# Designing a nanobody against the enamine deaminase RidA

The target is the enamine deaminase RidA (YjgF/YER057c/UK114 family) from Bacteroidota.

Target sequence: MERITVLAIVLLTIANLRAQEKTEKNMERKEINPWTWQDERHYAQAIEVKNPERTLYISGQTAIDANGISSTADFKSQLLLSIANLEEVLVKAGYKNTDITRITLYTTSFDELGQNFGTIQEWIVSNNIRTAITVVEVSKLFETTVVELEATAAK

Starting nanobody, numbered sequentially rather than by an antibody scheme: QVQLQESGGGLVQAGGSLRLSCAASGTTVSKHNMGWYRQAPGKQREWVAGILIGGSTSYADFVKGRFTISRDNAKNTVFLQMNSLKPEDTAVYYCNRLPLWFDRELGPWGKGTQVTVSS

The two are predicted to dock like this:
């Protein structure tokens, strides 16, 4: 009876370890690119996530400070604050930049985004962010804001 | 007026090496994401390698491990070190900035530099 009880405990422990290992090893992330023309632009046509344990849907992050005050600064300052706010949400949720799977960037001006493109592209590449991207020019964003980053992450 | 002058091409046997240079004027290479492109006769121009403002580099799959992009900001020059060359690398090579996500067309282009790899 003691031998049977010990064997049953060992078998349950092994099963729990294998289940944990399977769960940790089953999450997969795959870049889907039917073409190569986007490679020089450093984004993916799709990101497939299989068996994530968690998914984070992030509201659009704009140049709004911790007190809820919208910035009136220039485009570059607003872009940097928007990125910082996105990263703060990620950190608070226990996610990393590399967990990002999709970004939608909204701006009131493609011209201004173009003049500051180095900032956003370096952020993506230097942080090893492999993500699907949508970029949209809109007539207006909230109050004085001129750029907004909406993201999804998975791990 | 932006001008890009590519040089360093030539005839080389397969397995050989070449180092291409791109001297820029009318623009500052350190203020742009820069890249190398190539175009074989009858083919579309294709991206080969890129170097971002912050120094991050990237490569097309067909050259990964063989080519290295770099720049010298003091000389306003971008380089492409090409090792283990194959006949399939035969093309005219050009430098330019990398496109923005919403760019359709790049320009202006230089005359390029011919690379010919014999078997």
């Amino acid at each position: 009876m003691e031998r049977i009880t010990v064997l049953a405990i060992v078998l349950l422990t092994i099963a729990n370890l294998r289940a944990q290992e399977k769960t940790e090893k089953n999450m997969e992330r795959k870049e889907i690119n039917p073409w190569t023309w986007q490679d020089e632009r450093h984004y993916a046509q799709a990101i497939e996530v299989k068996n994530p344990e968690r998914t984070l849907y992030i509201s659009g992050q704009t140049a709004i400070d911790a007190n809820g005050i919208s910035s009136t600064a220039d485009f570059k300052s607003q872009l940097l604050l928007s990125i910082a706010n996105l990263e703060e949400v990620l950190v608070k949720a226990g996610y990393k930049n590399t967990d990002i799977t999709r970004i939608t960037l909204y701006t009131t001006s493609f011209d201004e985004l173009g003049q500051n493109f180095g900032t956003i592209q370096e952020w993506i590449v230097s942080n090893n962010i492999r993500t699907a991207i949508t970029v949209v020019e809109v007539s207006k964003l909230f109050e004085t804001t001129v750029v907004e980053l909406e993201a999804t992450a998975a791990k | 007026q932006v001008q890009l002058q590519e040089s360093g091409g030539g005839l080389v046997q397969a397995g050989g090496s070449l180092r291409l240079s791109c001297a820029a004027s009318g623009t500052t290479v350190s203020k742009h994401n820069m890249g190398w492109y190539r175009q074989a006769p009858g083919k579309q121009r294709e991206w080969v390698a890129g170097i971002l403002i912050g120094g991050s580099t990237s490569y097309a799959d067909f050259v990964k491990g063989r080519f290295t992009i770099s720049r010298d900001n003091a000389k306003n020059t971008v380089f492409l070190q090409m090792n283990s060359l194959k006949p399939e690398d035969t093309a005219v090579y050009y430098c330019n900035r990398l496109p923005l996500w919403f760019d359709r067309e790049l320009g202006p282009w230089g005359k390029g530099t011919q690379v010919t790899v014999s078997s």

Every structure and outcome here is computed, and none comes from a binding experiment.

## 1. What do L100D and D103E do in the binder's CDR3?

Result: The candidate is predicted to bind better and becomes the working design.

Binder L100 lies against target G114 and F117 and hydrogen-bonds through its backbone to target R41. Aspartate keeps only the F117 contact, while binder E103 preserves its own backbone bond to R41. Binder S56 also reaches target S126. Extra negative charge near the arginine may help, though the contacts alone do not explain the gain.

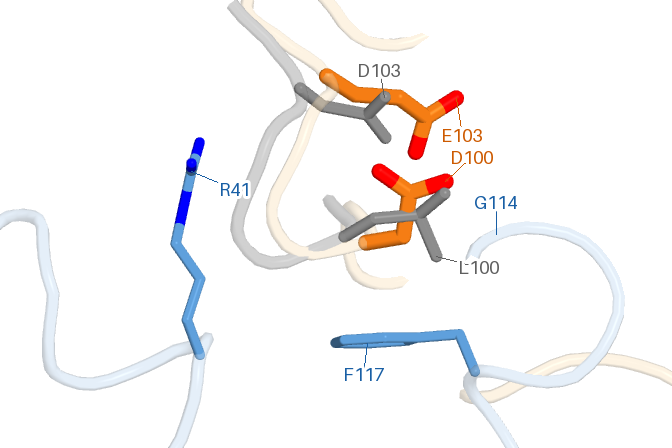
L100D and D103E, with old side chains in gray, new ones in orange, and target R41, G114 and F117 in blue. These views use one predicted model apiece and draw its polar contacts as dashes; the description keeps to bonds found in a majority of the models.

## 2. How do L52V and S56L in CDR2 fare with D100E and F102Y in CDR3?

Result: The calculation strongly disfavors them, and the working design stands.

The shorter V52 loses target Q121, and L56 has no hydroxyl to bond with target E122. Binder Y102 hydrogen-bonds to the backbones of target F110 and G114, but of phenylalanine's packing against F110, L113, G114 and V135, it retains only L113. The new polar bonds apparently cannot repay these losses.

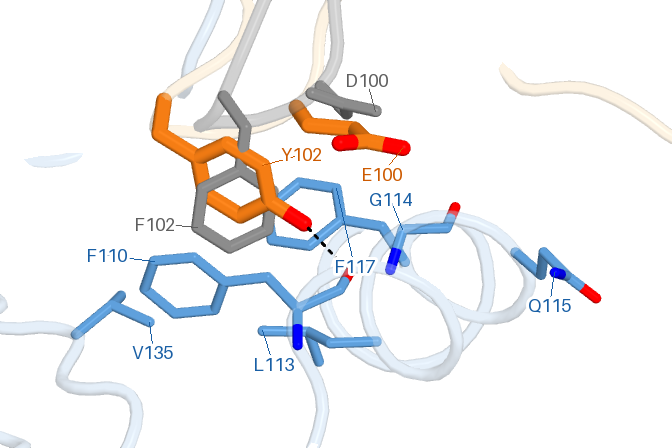
F102Y and D100E beside target F110, L113, G114, Q115, F117 and V135.

## 3. What follows from N33L in CDR1 and P99D in CDR3?

Result: This is a poorer predicted binder, so neither edit is kept.

Binder P99 rests against target E40 and R41, whereas aspartate finds no lasting partner, perhaps because E40 repels it. Binder position 33 only grazes the target either way. Elsewhere, binder D100 loses target F117, and binder E103 comes close to the like charge of target D111.

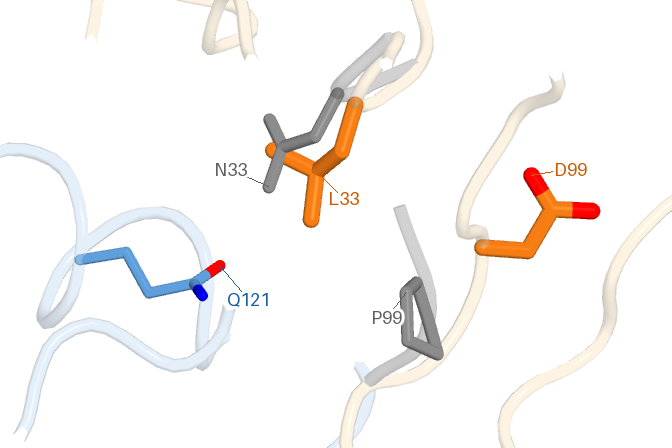
P99D and N33L with target Q121, the old binder overlaid on the new pose.

## 4. What happens with S58T in CDR2 and L98E, P99L and L106K in CDR3?

Result: Together they are predicted to stabilize the complex, and all four are carried forward.

Three edits converge on target E40. Binder K106 forms a salt bridge with it, L99 adds a backbone hydrogen bond, and E98 lies against it while bonding to target H42. Unlike proline, leucine has a backbone NH to donate, which plausibly explains its new bond. Binder T58 trades serine's bond to H42 for contact with target V125. No single edit can claim the gain.

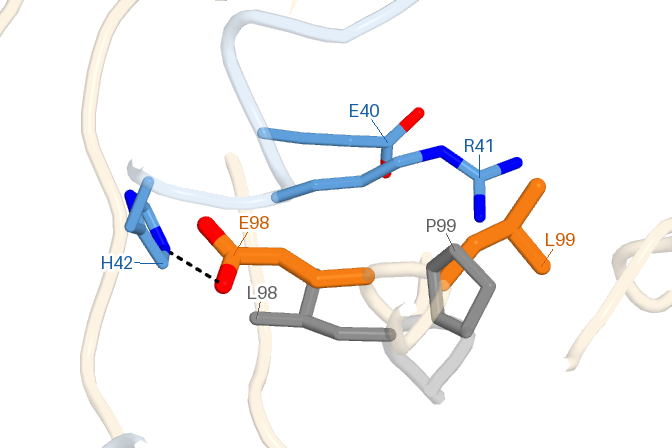
P99L and L98E next to target E40, R41 and H42.

## 5. How does CDR3 respond to E98M, L99P, D100L and W101L?

Result: Predicted binding is much worse, and the edits are dropped.

Binder M98 loses the hydrogen bond to target H42, and P99 loses the backbone bond to target E40. Binder L101 still meets target Y43, F117, I133 and V135, but no longer I120 or I124. The missing polar bonds are a plausible cost, though the four edits cannot be separated.

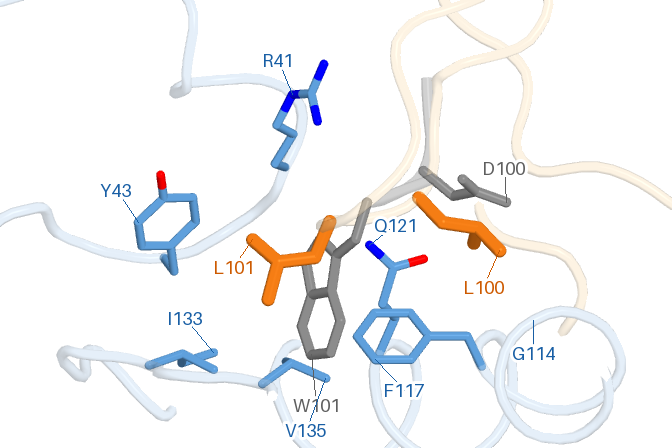
W101L and D100L among target R41, Y43, G114, F117, Q121, I133 and V135.

## 6. Where do T57L in CDR2 and E103D in CDR3 lead?

Result: Predicted binding is essentially unchanged, and the working design stays.

Either residue at binder position 57 only brushes target V125. Position 103 bonds to target R41 through its backbone, which both acids can do. This hints that L100D mattered more than D103E in the first candidate, although neither edit is tested alone.

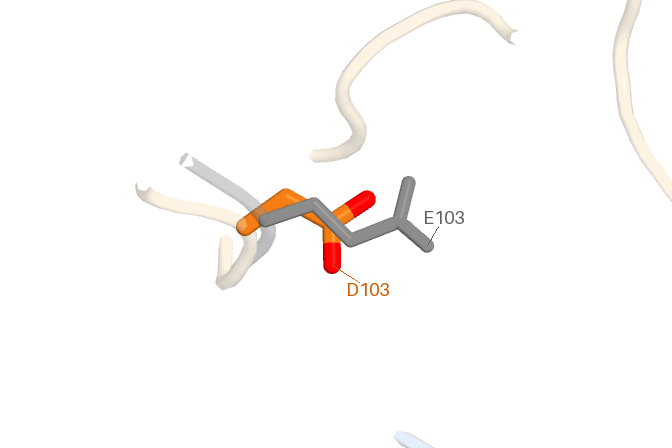
E103D, with no target residue near enough to be drawn.

## 7. What is the effect of T58N, E98M, L99P and K106L?

Result: The candidate is a far poorer predicted binder and is set aside.

Target E40 loses both its salt bridge to binder K106 and its backbone bond from L99. Binder M98 cannot keep glutamate's bond to target H42. In CDR2, N58 supplies another bond to H42 but leaves target V125. Bonding the histidine from elsewhere seems not to compensate for the losses around E40.

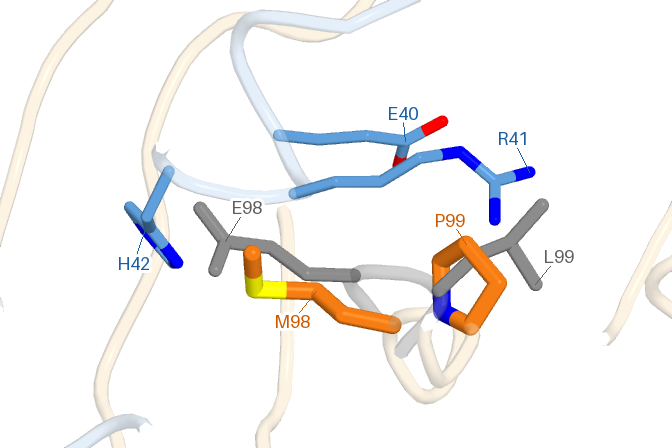
L99P and E98M alongside target E40, R41 and H42.

## 8. What do the rings of N33Y in CDR1 and T58H in CDR2 bring?

Result: They are predicted to destabilize the complex greatly and are not retained.

Binder Y33 exchanges asparagine's hydrogen bond to target Q121 for one to the backbone of target G118. Binder H58 keeps target V125 and adds a bond to target H42. These contacts do not explain so large a drop; the rings may simply be too bulky here.

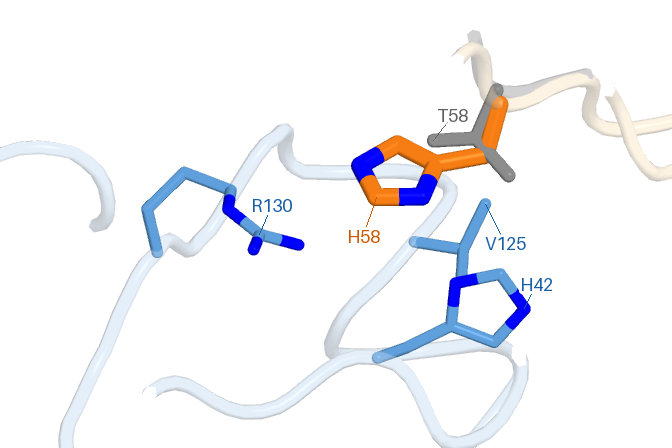
T58H with target H42, V125 and R130.

## 9. How does the binder take L52V, D100S, W101G and F102E?

Result: This set is heavily disfavored by the calculation and discarded.

The candidate cannot be placed reliably, so only the old contacts are informative. Binder W101 fills a hydrophobic pocket of target Y43, F117, I120, I124, I133 and V135, while binder F102 covers target F110, L113 and G114. Glycine would leave the pocket empty, and glutamate would bring charge to a nonpolar patch, both probably costly.

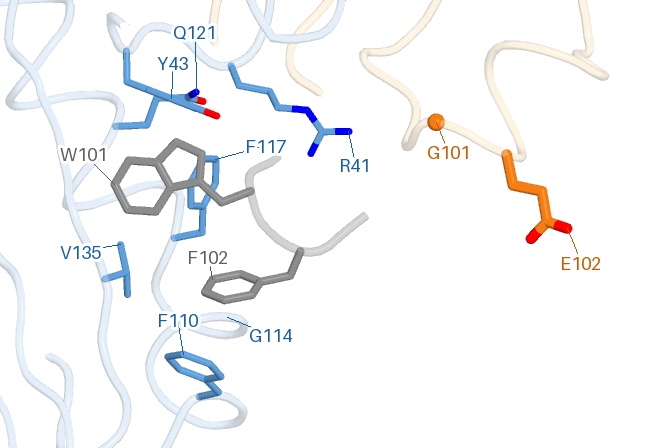
W101G and F102E overlaid on the earlier pose, with target R41, Y43, F110, G114, F117, Q121 and V135.

## 10. What comes of N33H, L52N, S56Y and K106Y across the three CDRs?

Result: The candidate is predicted to bind worse, leaving the working design in place.

Binder N52 gains hydrogen bonds to target E122 and S126, but binder H33 loses the bond to target Q121, and Y56 the bond to E122. Binder Y106 offers target E40 a neutral hydrogen bond in place of a salt bridge. The new bonds seem worth less than the old ones.

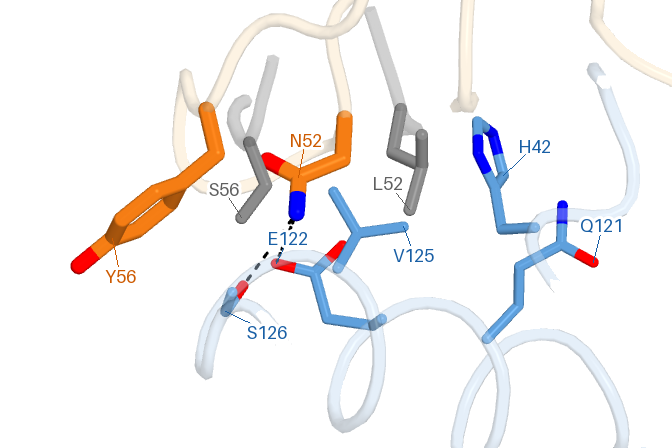
L52N and S56Y near target H42, Q121, E122, V125 and S126.

## 11. What about N33R, L52Q, G55V and D100R?

Result: The calculation disfavors this candidate by a wide margin, and nothing is kept.

No dependable binding geometry emerges. In the working design, binder D100 adjoins target R41, so an arginine there may be repelled. Glutamine at binder position 52 would also put a polar group where leucine meets target V125. Both explanations are inferences from the earlier structure.

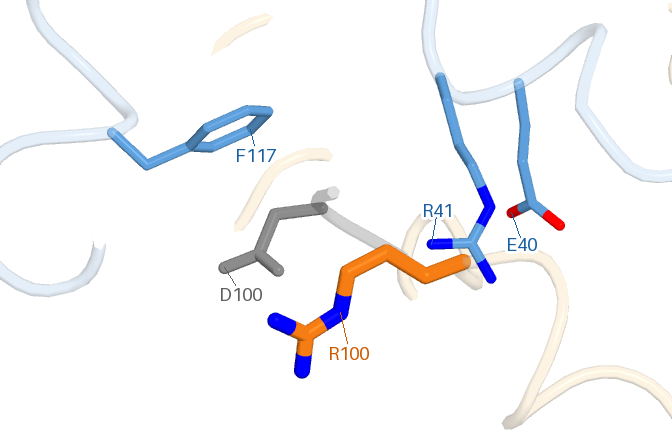
D100R superimposed on the earlier pose, with target E40, R41 and F117.

## 12. How do N33R, T57K, L99V and D100E compare with the working design?

Result: They give a much poorer predicted binder and are left behind.

Binder V99 preserves leucine's contacts with target E40 and R41. The longer E100, however, only skims target R41 and F117, losing its backbone bond. Binder R33 bonds to the backbone of E40 instead of to target Q121. Positions 33 and 100 look the likelier sources of the penalty.

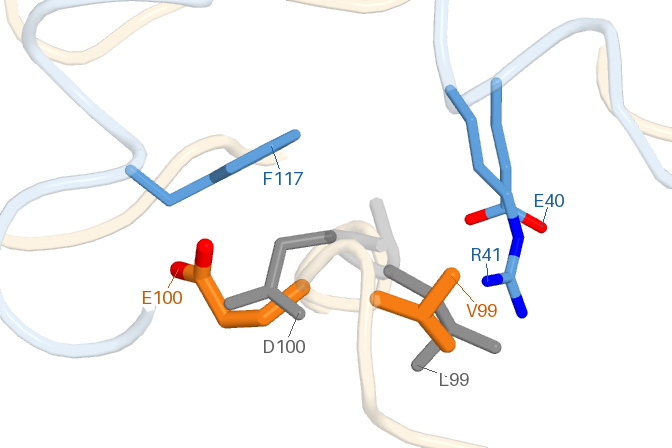
L99V and D100E beside target E40, R41 and F117.

## 13. What happens when D100L and K106L restore two starting residues in CDR3?

Result: The pair is predicted to destabilize the complex, so D100 and K106 stay.

Binder L100 keeps the backbone bond to target R41 and adds contact with target G114. Binder L106 forfeits the salt bridge to target E40, and binder E98 also slips away from that residue. Charge complementarity appears more valuable here than added nonpolar surface.

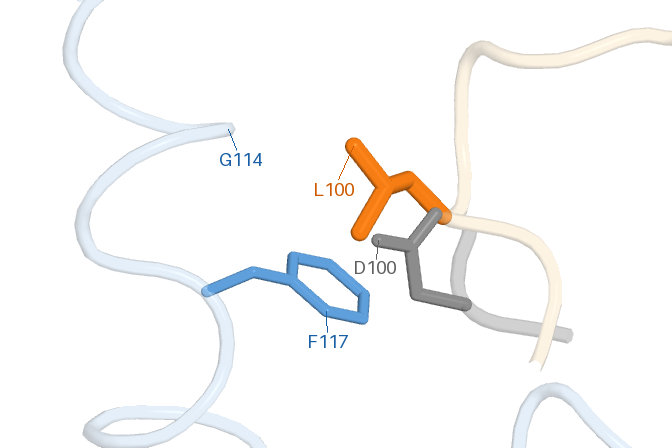
D100L against target G114 and F117.

## 14. What does I53V in CDR2 do alongside W101I, R104K and G107D in CDR3?

Result: The calculation favors this candidate, which becomes the working design.

Binder I101 keeps target Y43, F117 and V135, giving up I120, I124, I133 and the bond to R41's backbone. Neighboring binder F102 gains target F117. The other three edited positions make no persistent contact before or after. A compact, branched side chain may let the loop settle better, but the contacts leave the cause uncertain.

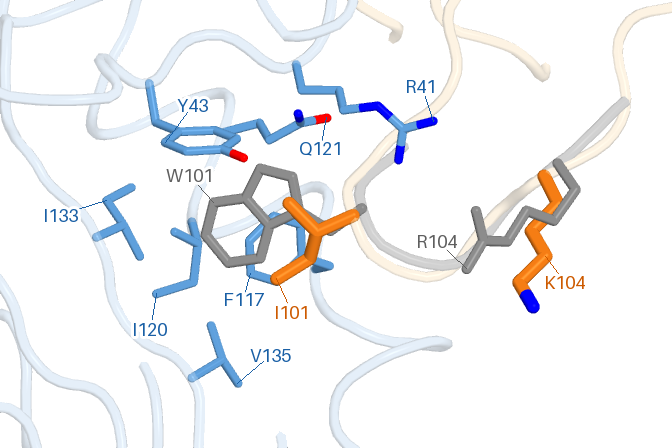
W101I and R104K with target R41, Y43, F117, I120, Q121, I133 and V135.

## 15. How do L52F, L99A, I101V and F102H fare?

Result: Far worse binding is predicted, and the working design is unchanged.

The candidate's position on the target is uncertain. Judging from the old contacts, valine offers less surface to target Y43, F117 and V135, and histidine is more polar than the ring that covered target F110 and L113. Phenylalanine at binder position 52 might also crowd the target helix bearing E122.

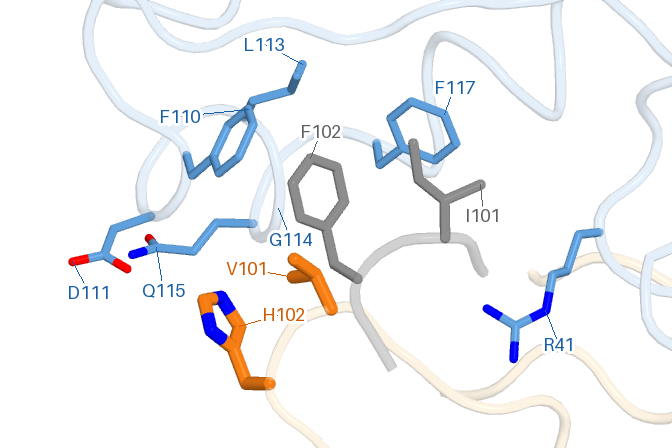
I101V and F102H placed on the earlier pose, with target R41, F110, D111, L113, G114, Q115 and F117.

## 16. What follows from L52Y and G54R in CDR2 with F102L and K106Q in CDR3?

Result: These edits are strongly disfavored by the calculation and go no further.

Again, no trustworthy placement is found. Binder Q106 lacks the charge for a salt bridge to target E40, and L102 removes the aromatic ring beside target F110 and F117. Binder G54 bonds through its backbone to target E122, a close approach that bulky residues at 52 and 54 could obstruct.

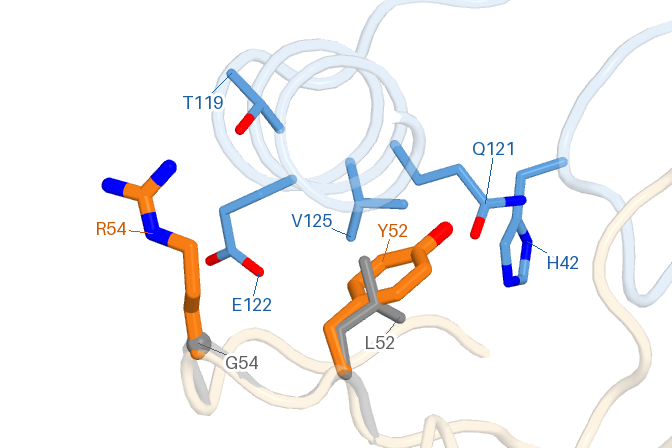
L52Y and G54R overlaid on the earlier pose, with target H42, T119, Q121, E122 and V125.

## 17. What is the effect of G54S, G55L and Y59F in CDR2 with R97Q in CDR3?

Result: A large destabilization of the complex is predicted, so the edits are rejected.

Binder S54 adds a side-chain bond to target E122, but the binder shifts. Its L52 loses target Q121, and its S56 loses both the side-chain bond to E122 and contact with target V125. The other edited residues have no stable target partner. The two glycines may permit a turn that larger residues distort.

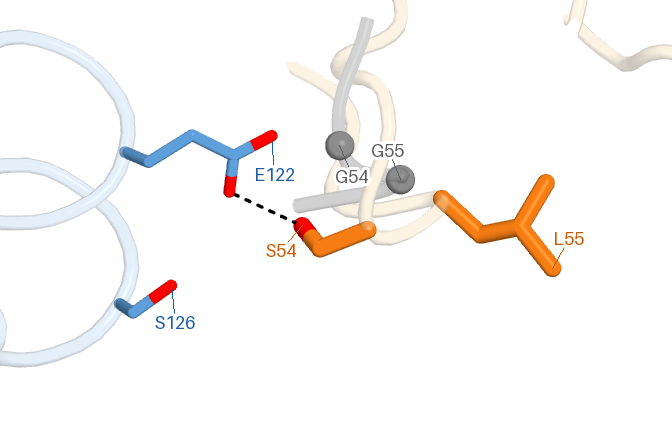
G54S and G55L near target E122 and S126.

## 18. Where do S56I, E98M, L99P and I101L lead?

Result: The candidate is predicted to bind much worse and is not adopted.

Binder I56, M98 and P99 lose hydrogen bonds to target E122, H42 and E40, respectively, and binder L101 loses target V135. Every candidate combining E98M with L99P is strongly disfavored, which suggests that the pair is costly without showing which edit matters more.

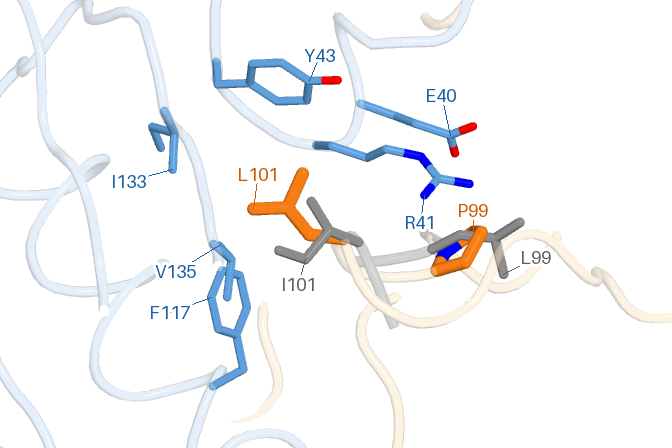
I101L and L99P among target E40, R41, Y43, F117, I133 and V135.

## What does this target want from a binder?

Candidate 14 is the best overall and a far better predicted binder than the start, with a confidently modelled interface. It carries I53V, S58T, L98E, P99L, L100D, W101I, D103E, R104K, L106K and G107D.

Final sequence: QVQLQESGGGLVQAGGSLRLSCAASGTTVSKHNMGWYRQAPGKQREWVAGILVGGSTTYADFVKGRFTISRDNAKNTVFLQMNSLKPEDTAVYYCNRELDIFEKEKDPWGKGTQVTVSS

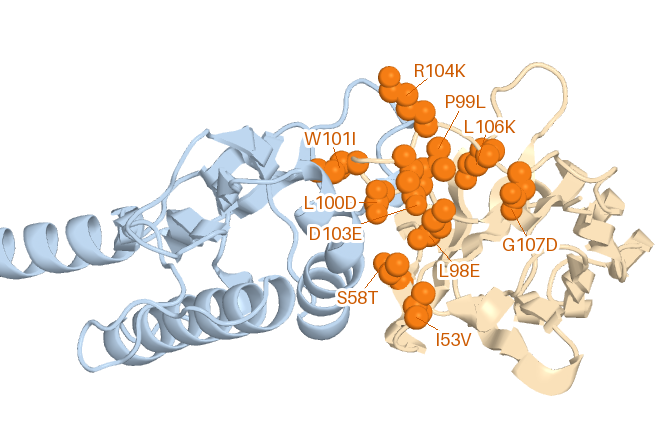
The final complex, with the target in pale blue, the binder in pale orange and side chains that differ from the start as orange spheres.

Because edits come in groups, preferences at single positions are inferences. Around target E40, R41 and H42, the predictions favor a polar network from CDR3: glutamate at 98, a free backbone NH at 99 as leucine provides, aspartate at 100 and lysine at 106. Either acid serves at binder position 103, and framework Y37 and W47 also contact this patch.

On the target's nonpolar surface, the predictions favor binder isoleucine at 101 against target Y43, F117 and V135, and phenylalanine at 102 against target F110, L113 and F117. Along the target helix from Q121 to S126, they favor binder leucine at 52, glycines at 54 and 55, and small polar side chains at 33, 56 and 58.

The calculation disfavors candidates that put proline or aspartate at 99, remove the charge at 106, strip hydrophobic surface from both 101 and 102, or bring bulky residues to 33, 52 and 54–56.